# Fitting a nanobody to the strands and loops of a DUF503 protein

A surface that mixes hydrophobic and charged side chains poses a chemical problem: a binder has to cover the nonpolar parts without stripping water from charges it cannot pair. The target here, a bacterial DUF503 domain-containing protein, offered such a surface. All structures and binding effects below were computed, and only experiments could confirm them.

Target sequence: MIIGLRTVELFIPHAQSLKEKRQVLRRIKDRVKSKLNVSYSEIDHQDKWQRSCLGFVTIANRRVDIDRRLDSIIRIIEADDRVVVVEMEQEYL

Starting nanobody: EVQLVESGGGLVQAGGSLRLSCVASGITDGLDSMAWYRQPPGNERDWVATIYGDRPFYADSVKGRFTVSRDNAKNTLYLQMNSLEPEDTATYYCWDLSAHIWGQGTLVTVSS

Backbone model:
């Protein structure tokens, strides 16, 4: 049993309020939830209009399955033209 | 308390260059993540460029022509604007992504 954690630092250049940021994050949330079995949360920058750090976690028996799921999340995020991925990290627990 | 003061705006002919500065005061830990926005006359404020930590990001309309940079020793954010077009005419604002503070703006006018 392996737990994978991916953290993603996001920049949201066109958001001019928390409401606009939440609309962008909700779109990402809905696409990830519809396609993948992962849990996630905003883990930093909750009060910032153009910044967010998202944490995604999943569990599997093999590292390759963890990697595939977490990489699919990054592709979903990068397909969104309202967000820029600044930095990402991954660790196994 | 953080205050931001923009300077370097002015009148320039199309194809010309300008360098904008934004001096931050009242900070204790240096600049974190900073951005340039611009407001064309009669329009809403548009994103121009951001330095997020050490990484620059640009709007498509300015990519390749504008360069954002930072000098932490002087607490100053810069915007080097080359190959200016009349559509770049706007008041340019500095923005602190953490403190949510705008500067007063500096006017750039590009004549044809």
């Amino acid at each position: 049993m392996i737990i994978g954690l991916r953290t993603v630092e996001l920049f949201i250049p066109h958001a001019q309020s928390l409401k606009e940021k939440r609309q962008v994050l909700r779109r990402i949330k809905d696409r990830v939830k519809s396609k993948l079995n992962v849990s996630y949360s905003e883990i930093d920058h909750q009060d910032k209009w153009q910044r967010s750090c998202l944490g995604f976690v999943t569990i599997a028996n093999r590292r390759v399955d963890i990697d595939r799921r977490l990489d699919s999340i990054i592709r979903i995020i990068e397909a969104d033209d309202r967000v820029v991925v600044v930095e990402m990290e991954q660790e196994y627990l | 308390e953080v205050q931001l003061v923009e300077s370097g705006g002015g009148l320039v002919q199309a194809g010309g260059s300008l360098r904008l500065s934004c001096v931050a005061s009242g900070i204790t830990d240096g600049l974190d993540s900073m951005a340039w926005y611009r407001q064309p006359p009669g329009n809403e404020r548009d994103w121009v460029a951001t330095i997020y930590g050490d990484r620059p990001f640009y709007a498509d309309s300015v990519k390749g022509r504008f360069t954002v940079s930072r000098d932490n020793a002087k607490n100053t954010l810069y915007l080097q604007m080359n190959s200016l077009e009349p559509e770049d005419t706007a008041t340019y604002y500095c923005w602190d992504l953490s403190a949510h503070i705008w500067g007063q703006g500096t006017l750039v006018t590009v004549s044809s």

Residues are numbered sequentially along each chain, not by an antibody scheme. On the target, strands supplied hydrophobic Phe11, Val84 and Val86 and charged Glu9, Arg51 and Glu87, while loops supplied Pro13, Lys48, Trp49 and Gln50. Every mutant was made from, and compared with, the best design so far, called the parent sequence.

## CDR1 and CDR3 at the target's Arg51 and neighboring loop

The first mutant, p.Asp32Leu, left predicted binding about the same and was not kept. In CDR1, Asp32 had formed a salt bridge with the target's Arg51, whereas leucine made no lasting contact. The bridge seemed dispensable, perhaps because water competes well for exposed charges.

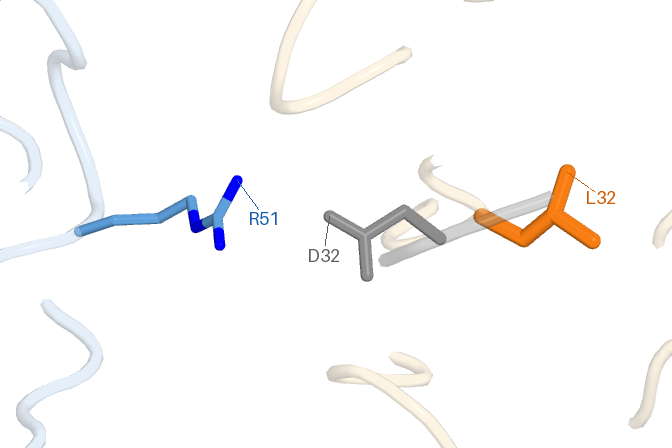
The p.Asp32Leu mutation near Arg51, with the old side chain gray, the new one orange and target residues blue. Each close-up shows one of several predicted models, with close polar atoms joined by dashes; some don't hold up in repeat predictions, and the text doesn't count them.

With p.Leu97Gly, predicted binding was far weaker. This CDR3 leucine had rested against the target's Phe11 and Arg51, and the mutant could not be placed reliably. Glycine probably removed useful nonpolar surface and loosened the loop as well.

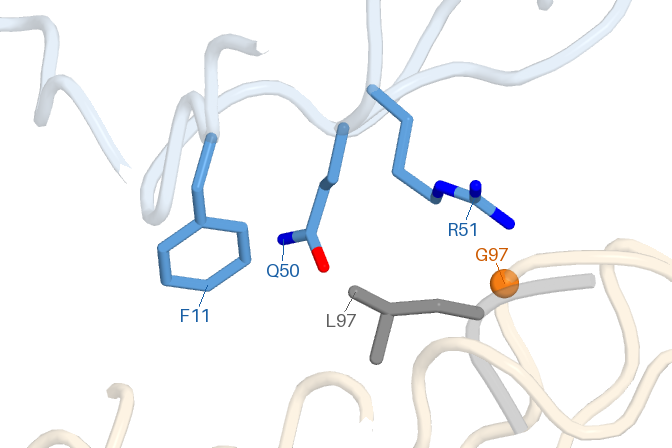
Position 97 in p.Leu97Gly, beside target Phe11, Gln50 and Arg51.

Also in CDR3, p.His100Ile was computed to be highly unfavorable. Histidine had lain against the target's Lys48 and Trp49 and hydrogen bonded to the Trp49 backbone. No dependable binding mode emerged for isoleucine, which has neither a flat ring nor side-chain hydrogen bonding.

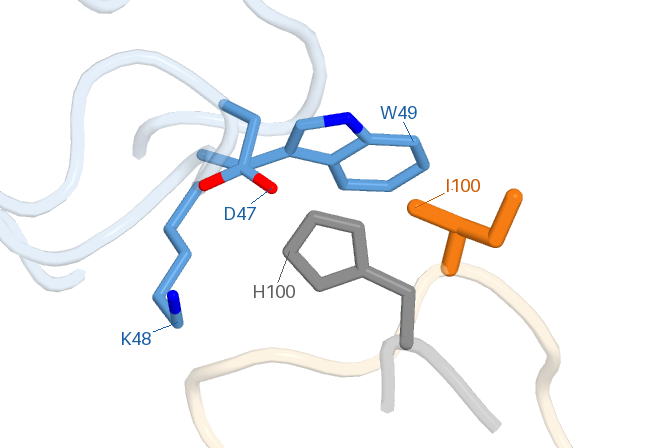
The p.His100Ile mutation with target Asp47, Lys48 and Trp49.

The CDR1 mutation p.Ser33Asn gave a predicted gain and entered the parent sequence. Both serine and asparagine only grazed the target's Arg51, and the salt bridge from binder Asp32 disappeared. The contacts did not explain the improvement.

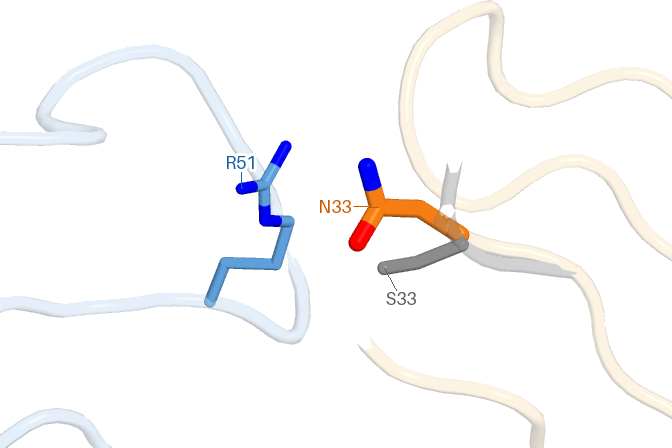
A close-up of p.Ser33Asn and target Arg51.

## CDR2 and CDR3 around the target's Phe11

The mutant p.Phe57Asn was expected to be a much weaker binder. The CDR2 phenylalanine had covered the target's Val84 and Val86, which asparagine hardly reached, and binder Leu97 shifted from Arg51 to Gln50. A small polar amide was probably a poor cover for these valines.

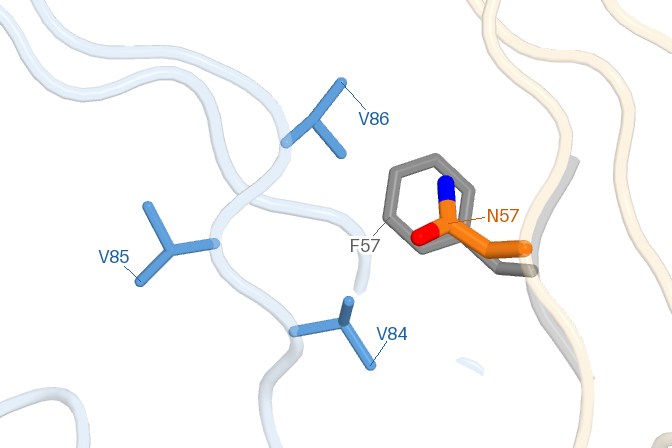
The p.Phe57Asn mutation opposite target Val84, Val85 and Val86.

In CDR2, p.Thr50Leu was predicted to be tolerated, without advantage, so threonine stayed. Either side chain met the target's Phe11. Binder Asp46 gained a hydrogen bond to His14 and binder Trp47 reached Val84, but Tyr52 lost Phe11 and Phe57 lost Val84. The extra bulk apparently just redistributed contacts.

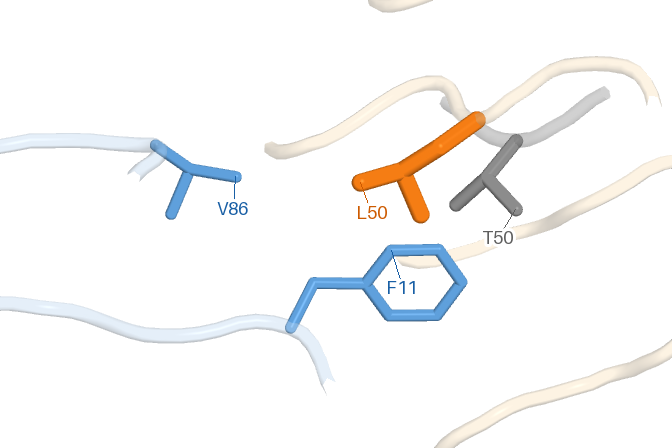
Position 50 in p.Thr50Leu, with target Phe11 and Val86.

A large predicted loss followed p.Thr50Ser + p.Arg55Lys + p.Leu97Ile. Thr50 and Leu97 had both touched the target's Phe11, and CDR2 Arg55 had hydrogen bonded to the Val86 backbone. Each swap was conservative, yet together they left the complex uncertain, and none could be blamed individually.

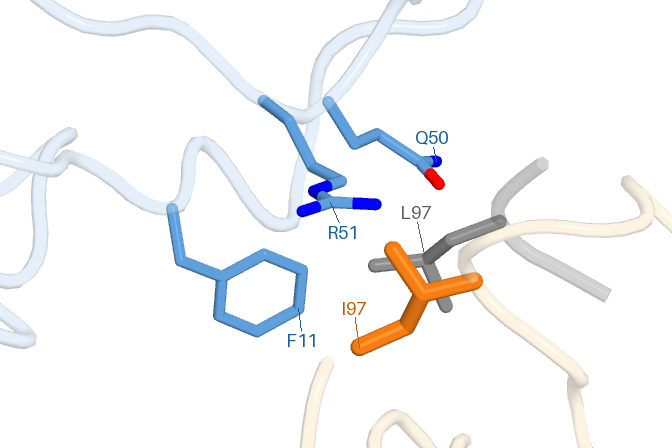
The p.Leu97Ile mutation near target Phe11, Gln50 and Arg51.

Predicted binding was weaker for p.His100Asn. Asparagine still touched the target's Trp49 and found the Asp47 backbone, but it lost histidine's hydrogen bonds to Trp49 and its contact with Lys48. New framework contacts, from binder Arg45 to Gln16 and Trp47 to His14, did not compensate. Since asparagine fared less badly than isoleucine, polarity probably helped here, with the ring adding a better fit.

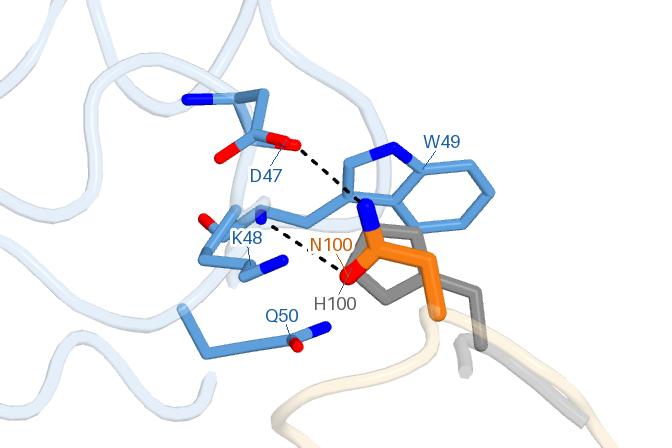
The p.His100Asn mutation alongside target Asp47, Lys48, Trp49 and Gln50.

The combination p.Tyr52Ile + p.Arg55Ser + p.Ser98Asp was computed to be roughly neutral and was not adopted. In CDR2, Tyr52 had hydrogen bonded to the target's Glu9 and Arg51 while lying against them and against Phe11 and Val86. Isoleucine kept only the Phe11 and Val86 contacts, and Ser55 made no persistent contact. In CDR3, Asp98 replaced a backbone hydrogen bond to Lys48 with salt bridges to Lys48 and Arg51, which may have offset those losses.

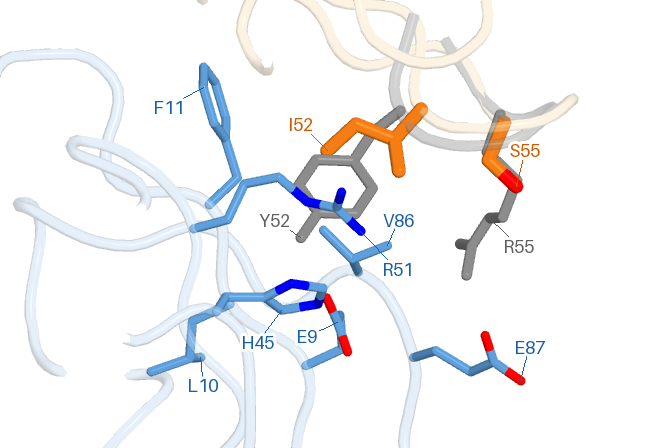
The p.Tyr52Ile and p.Arg55Ser mutations among target Glu9, Phe11, Arg51 and Val86.

On its own, p.Tyr52Asp was predicted to be severely damaging. Tyrosine's broad footprint gave way to no credible arrangement on the target. A short carboxylate would be expected to cover the target's Phe11 and Val86 poorly, and it might repel Glu9.

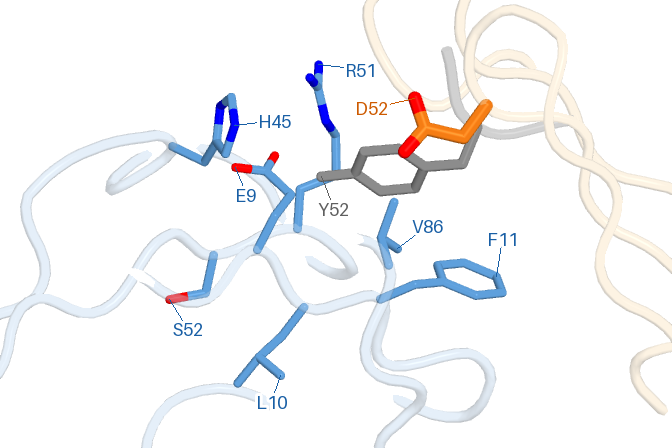
The p.Tyr52Asp mutant laid onto the parent's pose, near target Glu9, Phe11, Arg51 and Val86.

The opposite charge, p.Tyr52Arg, also made predicted binding far weaker, again without a reliable complex. Arginine might have paired with the target's Glu9, but it would also have approached Arg51. Together, these mutants suggested that position 52 suited an uncharged side chain with substantial nonpolar surface.

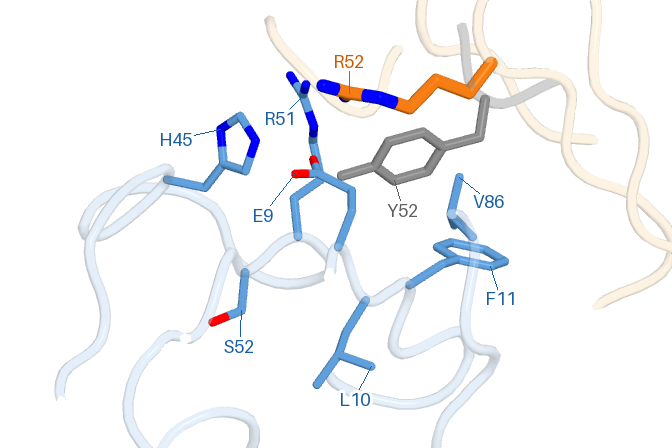
The p.Tyr52Arg mutant overlaid on the parent's pose, with target Glu9, Phe11, Arg51 and Val86.

For p.Thr50Arg + p.Arg55Trp + p.Leu97Ile, the predicted loss was large, and the binder's placement was unresolved. A long cation replaced the threonine beside the target's Phe11, a bulky ring replaced the arginine at the Val86 backbone, and residue 97 changed its branching. Crowding was plausible, but the cause was not isolated.

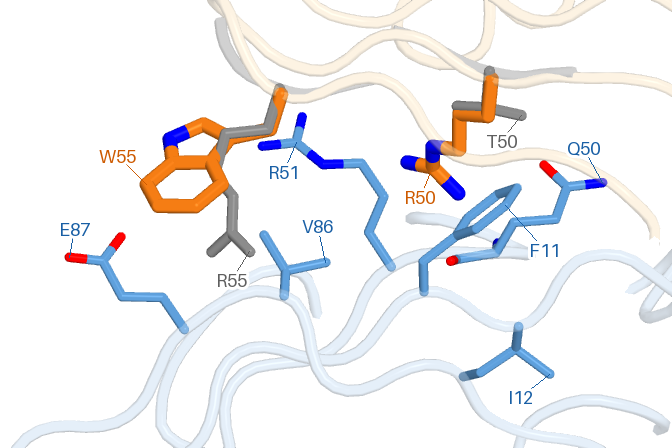
The p.Thr50Arg and p.Arg55Trp mutations laid onto the parent's pose, near target Phe11, Arg51, Val86 and Glu87.

The mutant p.Tyr52Met + p.Phe57Trp + p.Leu97Ile was likewise expected to be a far weaker binder. The original residues had covered the target's Phe11, Arg51, Val84 and Val86, and their hydrophobic replacements yielded no trustworthy complex. Ile97 recurred in these heavily weakened combinations, which made it a suspect, although it was never tested alone.

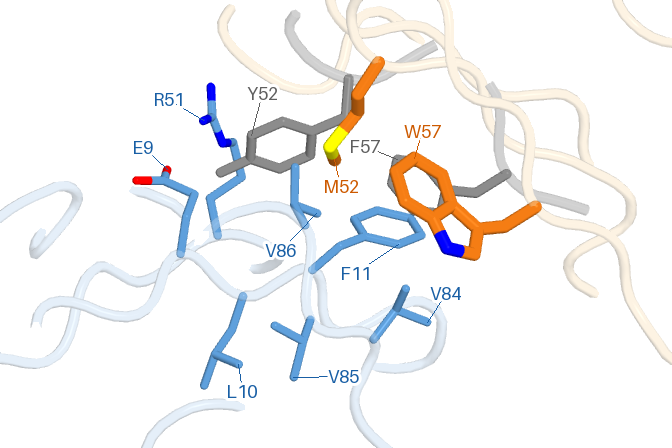
The p.Tyr52Met and p.Phe57Trp mutations facing target Glu9, Phe11, Arg51, Val84 and Val86.

## CDR2 along the target's Val84 to Glu87 strand

Combining p.Asn33Asp + p.Tyr52Phe + p.Phe57Tyr was computed to be strongly unfavorable. Asp33 gained a salt bridge with the target's Arg51, but Phe52, lacking a hydroxyl, lost the hydrogen bonds to Glu9 and Arg51. Tyr57 bonded to the Val86 backbone and left Val84 to binder Trp47. Binder Arg55 traded that backbone for a salt bridge with Glu87, and Leu97 lost Arg51. New ion pairs thus did not guarantee a better prediction.

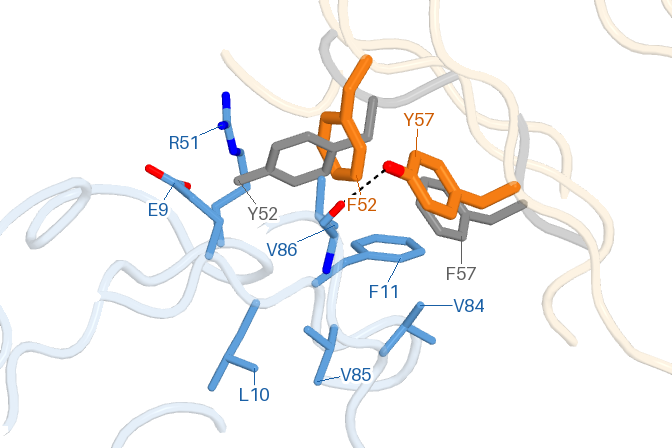
The p.Tyr52Phe and p.Phe57Tyr mutations with target Glu9, Phe11, Arg51, Val84 and Val86.

Predicted binding was stronger with p.Phe57Leu, which joined Asn33 in the parent sequence. Leucine met the target's Phe11, where phenylalanine had covered Val84 and Val86. Binder Trp47 and Arg55 took over those valines, and Tyr52 gained a hydrogen bond to the Leu10 backbone. Unlike asparagine, leucine kept the position hydrophobic, and its smaller size may have let its neighbors settle closer.

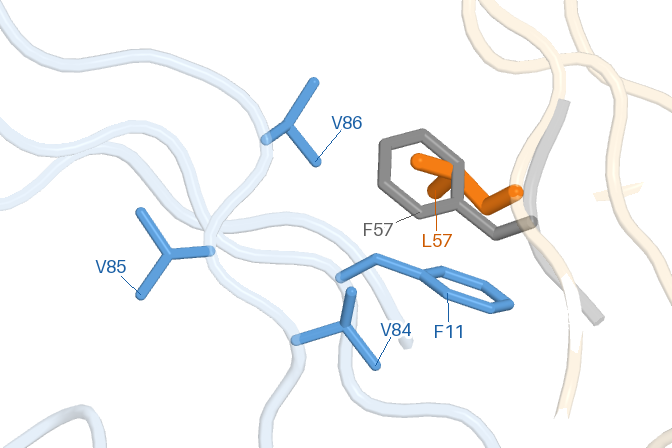
The p.Phe57Leu mutation beside target Phe11, Val84, Val85 and Val86.

## The charged rim of the site

The mutant p.Gly53Arg + p.Trp95Asn + p.Ser98Asp was predicted to be advantageous and became the parent sequence. In CDR2, where glycine had made no stable contact, Arg53 formed salt bridges with the target's Glu9 and Glu87, though it sat near the like charge of Arg51. In CDR3, Asn95 kept a hydrogen bond to Gln50 but gave up tryptophan's packing against Trp49 and Gln50.

Asp98 paired with the target's Arg51 and engaged Lys48, which serine had only brushed, through packing and a backbone hydrogen bond. Binder Leu97 gained Gln50, while Tyr52 lost its Leu10 bond. Charge complementarity was a plausible explanation, but no single mutation could take the credit.

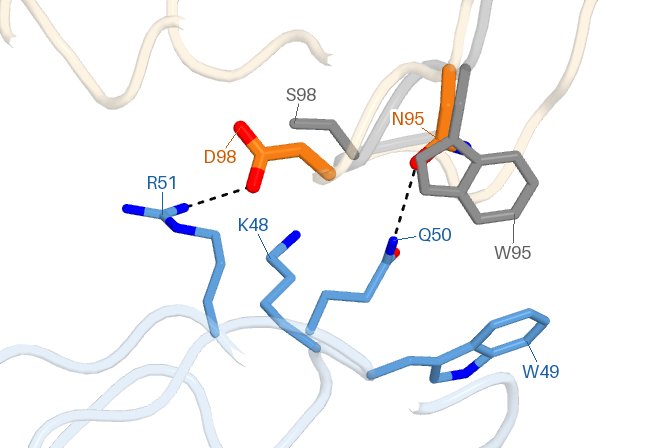
The p.Trp95Asn and p.Ser98Asp mutations along target Lys48, Trp49, Gln50 and Arg51.

Next, p.Arg53Asn + p.Leu57Thr + p.Asp98Tyr brought a large predicted loss, with no convincing complex. It removed the charges that had paired with the target's Glu9, Glu87 and Arg51, and shrank the leucine then lying against Phe11 and Val84. Any of these changes could have contributed.

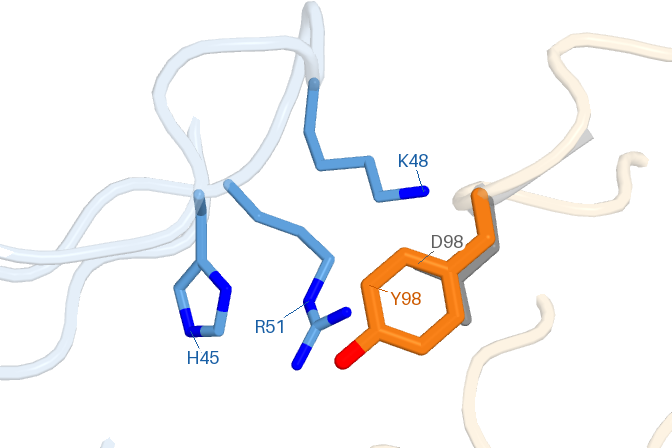
The p.Asp98Tyr mutation laid onto the parent's pose, near target His45, Lys48 and Arg51.

The single mutation p.Arg53Lys left predicted binding essentially unchanged, and arginine was retained. Lysine only skimmed the target's Glu9 and Arg51 and made neither of arginine's salt bridges. Those particular bridges therefore seemed unnecessary, although a nearby positive charge might still have helped.

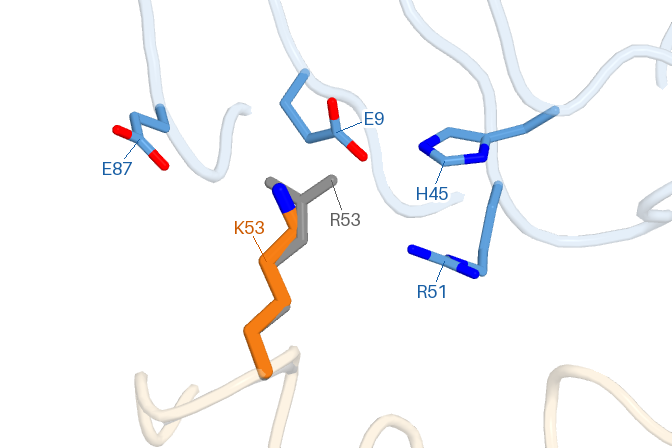
The p.Arg53Lys mutation with target Glu9, His45, Arg51 and Glu87.

The mutant p.Arg55Leu + p.Asn95Trp + p.Asp98Ser was expected to be a weaker binder. Leu55 lost the backbone hydrogen bond to the target's Val86 and scarcely touched that residue. Trp95 regained its packing against Trp49 and Gln50, displacing no hydrogen bond of its own position, while binder Leu97 lost Gln50. Ser98 gave up the Arg51 salt bridge and the close hold on Lys48. The result fitted a useful role for Asp98 without separating it from the other changes.

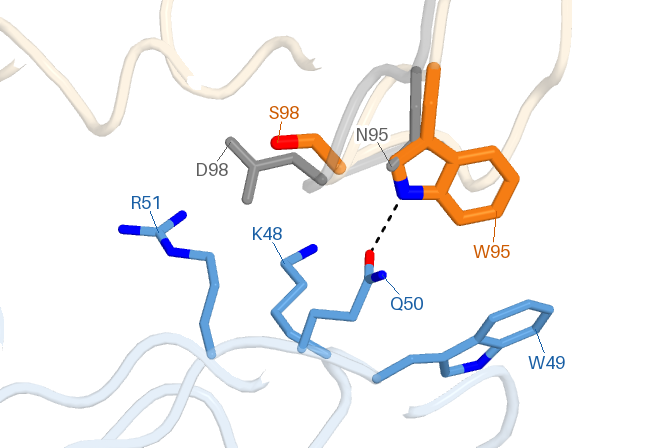
The p.Asn95Trp and p.Asp98Ser mutations beside target Lys48, Trp49, Gln50 and Arg51.

## The interface as a whole

The best design carried p.Ser33Asn + p.Gly53Arg + p.Phe57Leu + p.Trp95Asn + p.Ser98Asp. Its predicted binding was far stronger than that of the starting nanobody, and its interface was modelled with confidence.

Final nanobody: EVQLVESGGGLVQAGGSLRLSCVASGITDGLDNMAWYRQPPGNERDWVATIYRDRPLYADSVKGRFTVSRDNAKNTLYLQMNSLEPEDTATYYCNDLDAHIWGQGTLVTVSS

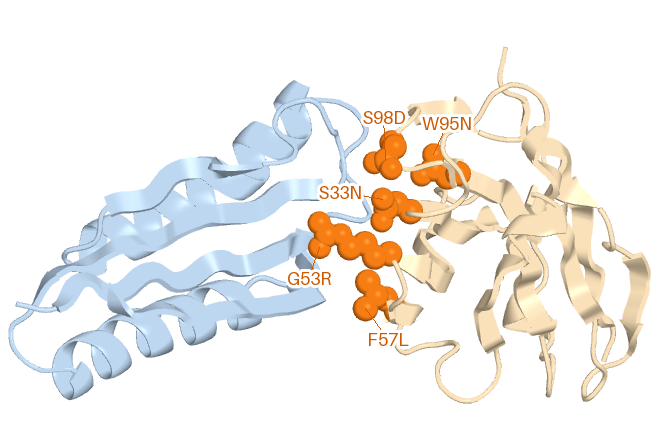
The final complex, with the target pale blue, the binder pale orange and side chains that differ from the start as orange spheres.

The predictions favored a close-fitting, largely hydrophobic cover over the target's Phe11, Val84 and Val86, built from binder Trp47, Thr50, Tyr52, Leu57 and Leu97. Leucine was preferred at 57 and was the safest choice at 97. At 52, tyrosine combined nonpolar contact with hydrogen bonds to the target's Glu9 and Arg51, and at 100, histidine offered a polar ring for the Lys48 and Trp49 loop.

Around that center, the favored design used binder Tyr37 and Arg55 to bond to the target's backbone, and asparagines at 33 and 95 beside Arg51 and Gln50. It placed an acid at 98 facing Lys48 and Arg51 and a base at 53 near Glu9 and Glu87, though these charges were supported only in combination. The predictions argued against charge at 52, a small polar residue at 57, glycine at 97, replacing His100 with isoleucine or asparagine, and trading central fit for extra salt bridges.